The target is UPF0102 protein GYA69_04750, from Bacteria.

Target sequence: MLINILRRKESLSLGARGEEAAKNYLKKLGYKIVALNFSNKSGRRLGEIDIIARDKNELVFVEVKTRMALNSSFSPLPEESITPAKLLKLNKAASFYLAKNNMQDVPYRFDAIAISVDATKLRATIRHIKNIFV

Starting binder sequence: DEEFEAEVEDKGDEIIVRVREKDSPKKFTITARRKGENEIELEMDPPAGTKDPELIEFIFLEAIGFGV

Here is the predicted structure of the unmutated complex.
């Protein structure tokens, strides 16, 4: 497949590019992408969800973490930095999404996709962790 | 600003990316392939290929998106 790449100074952050990669990864696995970068715009922020997807009949709320390791070995797995406060915000944002779309009875789960890139050692890892609630 | 053109070939267990910098004769090929369960490595031809971290990050993220 041919892709023309225009590299510009700061056109997209590493985080944004990581989210795009995670989206394409999920699509390759057969997920249907429902929404990207969902947030409440009602003047009070409840949190953000990086990717909302459907795995067959189940909604999947996905947190994507991307890290670059420099001058060292591979970084620790990014999913280890998901704090209880972050999980609470993710739950609140998901509850808002479900209510807004009348999906309270739809089965759902929370996943994480952790991407670590070491541009110096030319190595990367990806881990898809299902059911990360708690 | 640096600009790149790339042709990506998806081989399933690897991608091959042929890169040319815009307005430059510099060309190189980068192969990203699975190593182990969760790891991806790059191999460059010529070996000196590029040290541009943004391009290297792009190649890894493309490999991830292709399901390498």
């Amino acid at each position: 497949m041919l892709i023309n790449i225009l590299r510009r100074k700061e056109s997209l952050s590493l985080g944004a590019r990581g989210e795009e990669a995670a989206k394409n990864y999920l699509k390759k696995l057969g997920y249907k992408i429902v929404a990207l970068n969902f947030s409440n715009k009602s003047g009070r922020r409840l949190g953000e969800i990086d990717i909302i997807a459907r795995d067959k009949n189940e909604l999947v709320f996905v947190e994507v973490k991307t890290r670059m390791a420099l001058n060292s070995s591979f970084s620790p797995l990014p999913e280890e930095s998901i704090t209880p406060a972050k999980l609470l915000k993710l739950n609140k944002a998901a509850s808002f999404y479900l209510a807004k779309n009348n999906m309270q009875d739809v089965p759902y789960r929370f996943d994480a996709i952790a991407i670590s890139v070491d541009a110096t050692k030319l190595r990367a890892t990806i881990r898809h962790i299902k059911n990360i609630f708690v | 600003d640096e600009e790149f053109e790339a042709e990506v070939e998806d081989k399933g267990d690897e991608i091959i990316v042929r890169v040319r910098e815009k307005d430059s004769p510099k060309k190189f090929t980068i192969t990203a392939r699975r190593k182990g369960e969760n790891e991806i490595e790059l191999e460059m031809d010529p070996p000196a290929g590029t040290k541009d971290p943004e391009l290297i990050e792009f190649i890894f993220l493309e490999a991830i998106g292709f399901g390498v």

Every structure and binding effect described here is predicted by computation, and none has been measured.

Is it true that F60I weakens the binder's predicted binding to the target? True, it is predicted to become weaker. F60, on the binder's helix, packs against target V117, L122, R123 and A124, while isoleucine keeps only V117. Its β-branched shape probably covers this largely nonpolar patch less well, and binder I64 also loses its packing on target I115 and I126. The starting design remains the parent sequence.

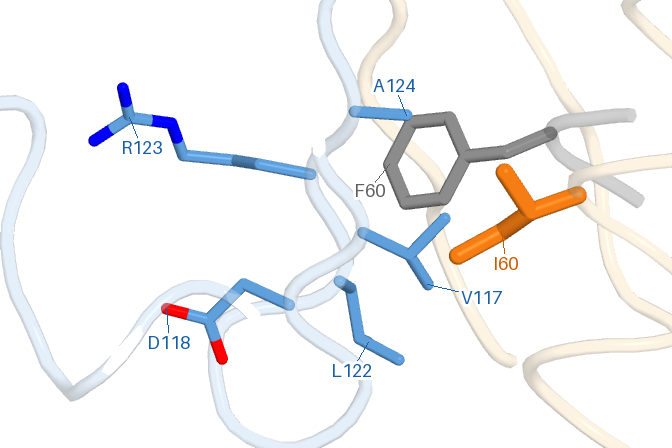
F60I beside target V117, L122, R123 and A124, with the old side chain gray, the new one orange and target residues blue. Only one of the repeated predictions is pictured each time, with dashes for its possible hydrogen bonds; the text follows the consensus of the predictions, so the two can differ.

Would E2D/E39K/I64R be expected to bind less well than the parent sequence? Yes, far weaker binding is predicted, with no reliable pose. Binder E2, in a loop, only grazes the target. E39K puts a positive charge on the fourth strand where a salt bridge to target R123 was, and I64R charges a helix position that packs on target A21, I115 and I126. Either could be responsible.

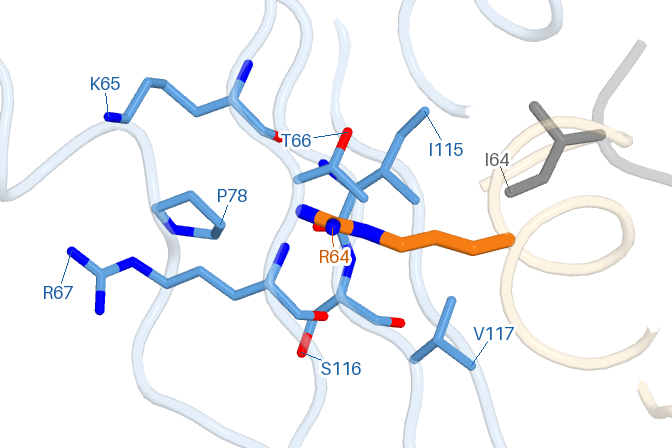
I64R laid onto the parent's pose, near target K65, T66, I115 and V117.

What does A6W/E9W/F60W do to the interaction with the target? It loosens the predicted interaction greatly, leaving the binder's placement uncertain. A6 and E9, on the binder's first strand, lie lightly against the target's N-terminal residues. Tryptophan may be too bulky there or in the patch that F60 fills, but this step cannot separate the three.

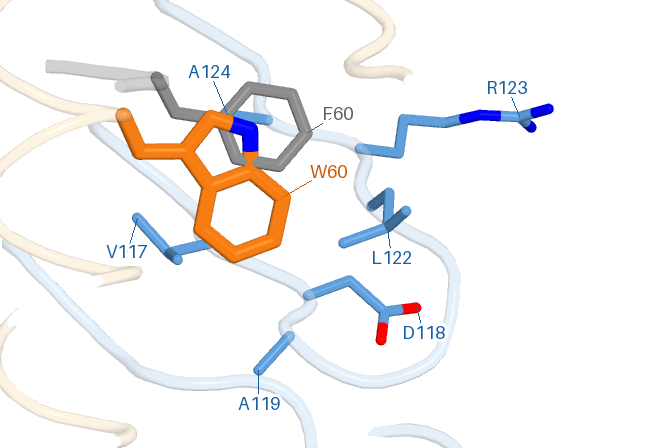
F60W with target V117, L122, R123 and A124.

How does L42K affect binding? It severely impairs predicted binding, and no dependable pose emerges. L42, on the binder's fourth strand, both packs on target L122 and makes a backbone hydrogen bond to it. Lysine could offer the same backbone bond, so the likely trouble is a charge in nonpolar surroundings.

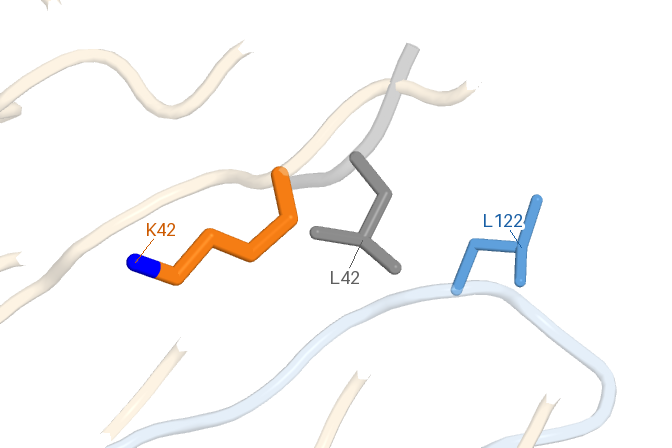
L42K laid onto the parent's pose, next to target L122.

Is it true that E2P/N38D weakens modelled binding? False; predicted binding barely shifts, and the parent sequence stays. Binder position 2 goes from a glancing contact with target R8 to no lasting one. In the loop before the fourth strand, D38 keeps asparagine's backbone bond to target I126 and its packing on R127, as might be expected of a similarly shaped residue.

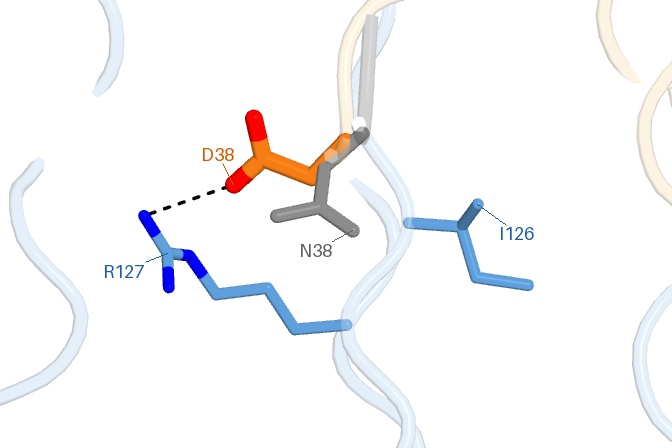
N38D with target I126 and R127.

Would D10R be expected to bind less well than the parent sequence? Yes, much weaker binding is expected. D10, on the binder's first strand, forms a salt bridge with target K28, and arginine puts two positive charges together instead. Binder L42 and I64 also lose packing on target L122 and I115, suggesting that the repulsion disturbs the wider fit.

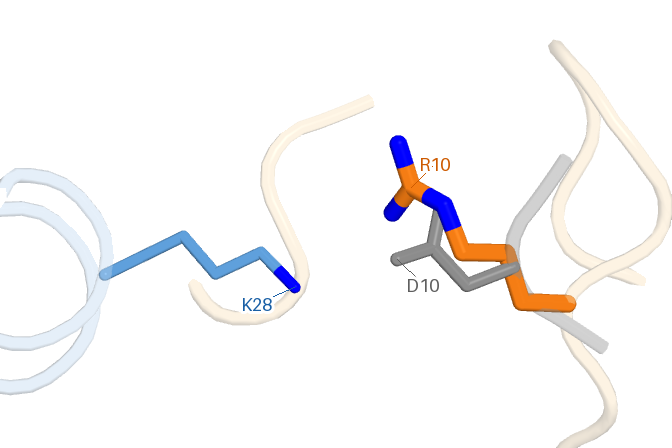
D10R with target K28.

What does M44F/I56W do to the interaction? It loosens the modelled interaction sharply, and no convincing pose is found. Binder M44, on the fourth strand, and I56, on the helix, both pack on target L122, with I56 also reaching A119. Two larger rings may crowd this shared spot, though either alone might be tolerated.

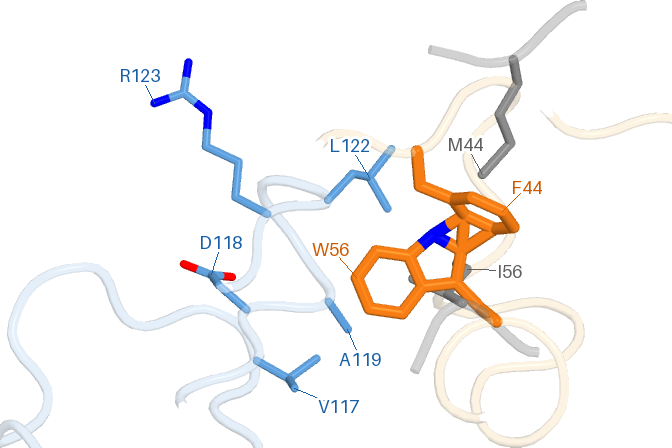
M44F/I56W with target V117, A119, L122 and R123.

What effect does D1M have on binding? It impairs predicted binding. At the binder's N-terminus, aspartate just brushes target K9, whereas methionine packs on K9 and E10. The added contact does not explain the decline; losing a negative charge near the target's basic R7, R8 and K9 is one possibility.

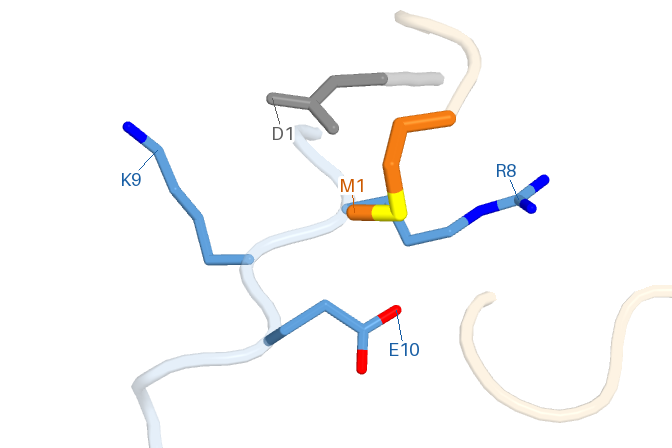
D1M with target R8, K9 and E10.

Is it true that V8A/F66M is predicted to make a weaker binder? True, weaker binding is predicted. Before and after, these first-strand and helix positions make only faint contacts, around target I3 and K28. Elsewhere, binder D10 loses its salt bridge, and L42 and I64 lose some packing. The original side chains may help hold those residues in place, though neither mutation is tested alone.

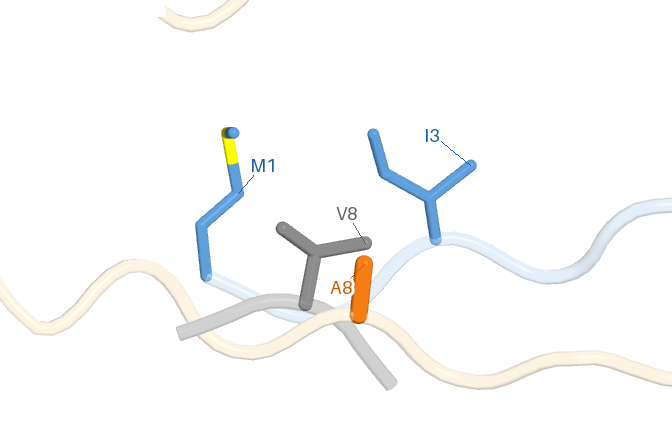
V8A with target M1 and I3.

Is weaker binding expected from F4V/E7R/E57I? No, comparable binding is predicted, and the mutations are not kept. Binder positions 4 and 7, on the first strand, remain marginal contacts. On the helix, I57 gives up glutamate's salt bridge to target R17 but packs on M68 and L70. Binder E54 takes over the bridge, which may compensate.

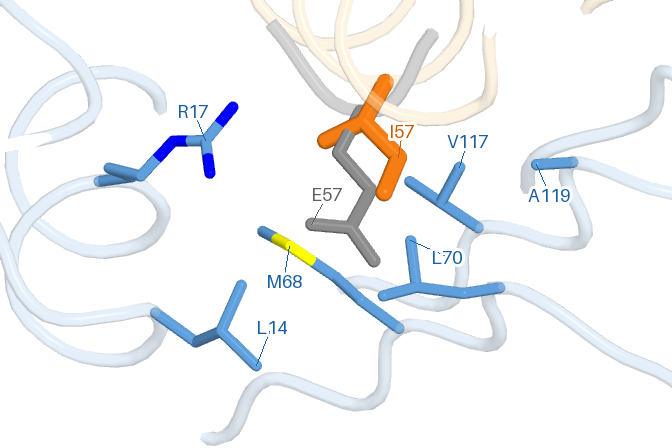
E57I with target R17, M68 and L70.

What does G65Y do to the interaction? It loosens the predicted interaction. G65, on the binder's helix, lies close to target A21, N24, Y25 and K28. Tyrosine packs on E20 and N24 and hydrogen-bonds to N24, and binder F66 gains a backbone bond to K28. However, the salt bridge from binder D10 to K28 disappears, perhaps because the ring shifts the local fit.

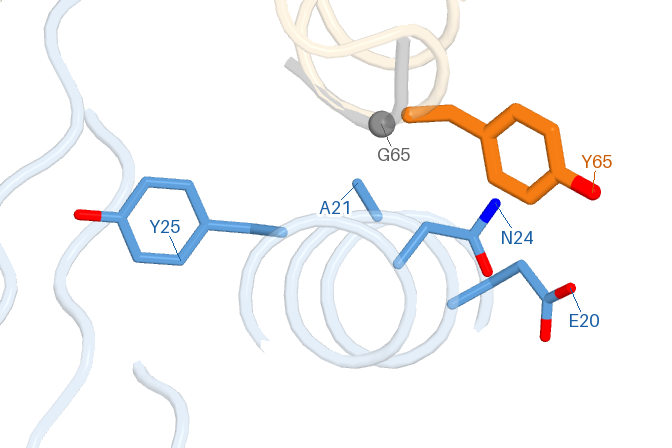
G65Y with target E20, A21, N24 and Y25.

How does E54R affect binding? It leaves predicted binding essentially unchanged, so the parent sequence stands. This binder helix residue only skims target R8 and R17 as glutamate, and R8 and E10 as arginine. Such loose contact probably explains why reversing the charge matters so little here.

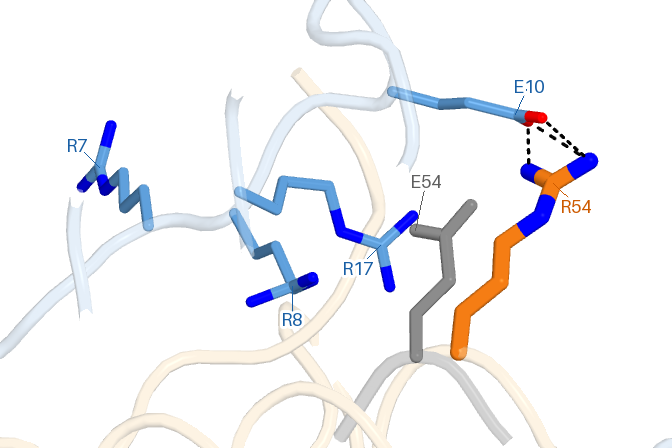
E54R with target R8, E10 and R17.

Is it true that F4Y/F60L weakens computed binding? False, it is predicted to strengthen it, and the variant becomes the parent sequence. Binder position 4 stays at the fringe of the interface. L60 keeps all four of phenylalanine's target partners, while binder L61 gains packing on V117 and I64 on A124. Leucine, branching farther out than isoleucine, may cover the patch while letting its neighbors approach, although F4Y could share the credit.

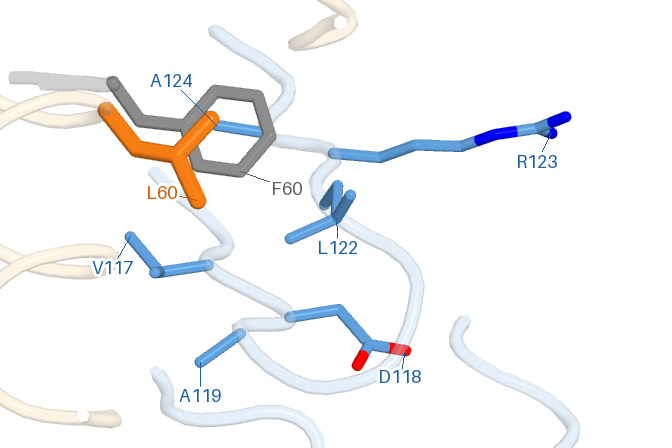
F60L with target V117, L122, R123 and A124.

Would E2P/E7V/I40T be expected to bind less well than this parent sequence? No, better binding is expected, and all three mutations are carried forward. Binder P2 and V7 meet the target's N-terminal stretch only lightly. On the fourth strand, T40 keeps isoleucine's backbone bond to target A124, while binder I64 loses its packing there. These contacts do not account for the gain.

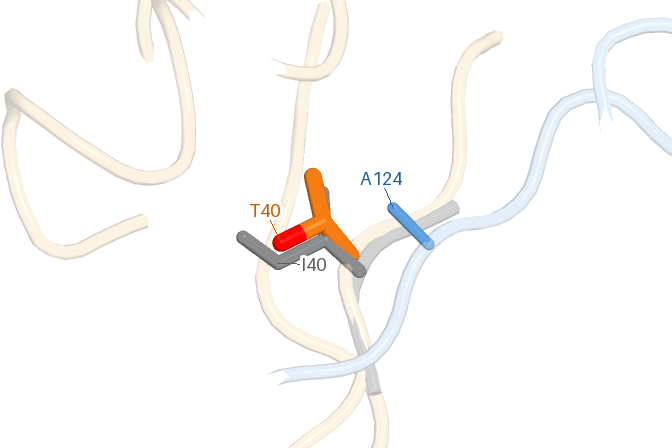
I40T with target A124.

What does N38A/E41R/D52S do to the interaction? It loosens the predicted interaction greatly, and the parent sequence is retained. Binder A38 keeps the backbone bond to target I126, and loop position 52 has no stable contact in either form. On the fourth strand, E41R replaces a salt bridge to target R123 with like charges, making it the likeliest cause, though unproven. Binder E54 also loses a salt bridge to target R8.

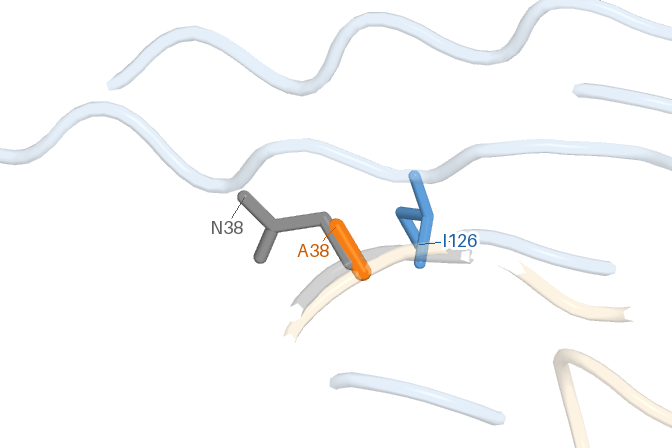
N38A with target I126.

How does L42Y affect binding? It enhances predicted binding and is kept. Leucine's backbone pairs with target L122, whereas tyrosine's pairs with A124 and its ring packs on A124 and I126. Binder N38 likewise moves from target I126 to H128, so the strand pairing slides by two residues. Binder A6 also gains a backbone bond to target N4 and packing on L6. Unlike lysine, tyrosine offers a broad, uncharged face that plausibly suits this surface.

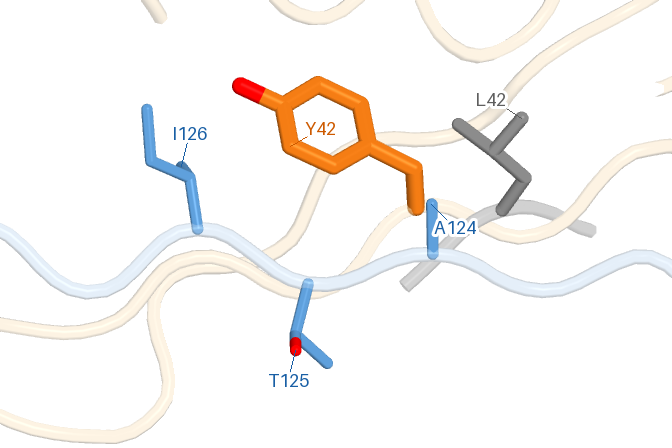
L42Y with target A124, T125 and I126, the parent laid onto the variant's pose.

Which design is best overall? It is E2P/F4Y/E7V/I40T/L42Y/F60L, predicted to bind far better than the start, with a confidently modelled interface.

Final binder sequence: DPEYEAVVEDKGDEIIVRVREKDSPKKFTITARRKGENETEYEMDPPAGTKDPELIEFILLEAIGFGV

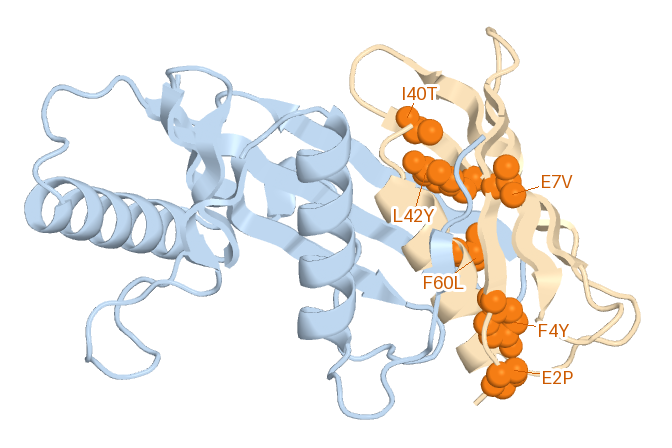
The final complex, with the target pale blue, the binder pale orange and side chains that differ from the start as orange spheres.

What does this target want from a binder? The predictions favor backbone pairing on two fronts: binder N38, T40, Y42 and M44 with target H128, I126, A124 and L122, and binder Y4 and A6 with target L6 and N4. They favor tyrosine at binder position 42 and a helix of medium-sized nonpolar residues, I56, L60, L61 and I64, covering target A21, I115, V117, L122 and A124. Acidic side chains suit the surrounding arginines: in the final model, binder E3 meets target R7, E39 meets R127, D52 and E54 meet R8, and E57 meets R17.

Judging from the earlier poses, the predictions disfavor positive charge at binder positions 10 and 42, isoleucine at 60, tyrosine at 65 and methionine at 1. Less certainly, since these mutations came in groups, they argue against positive charge at 39, 41 and 64 and larger rings at 44, 56 and 60.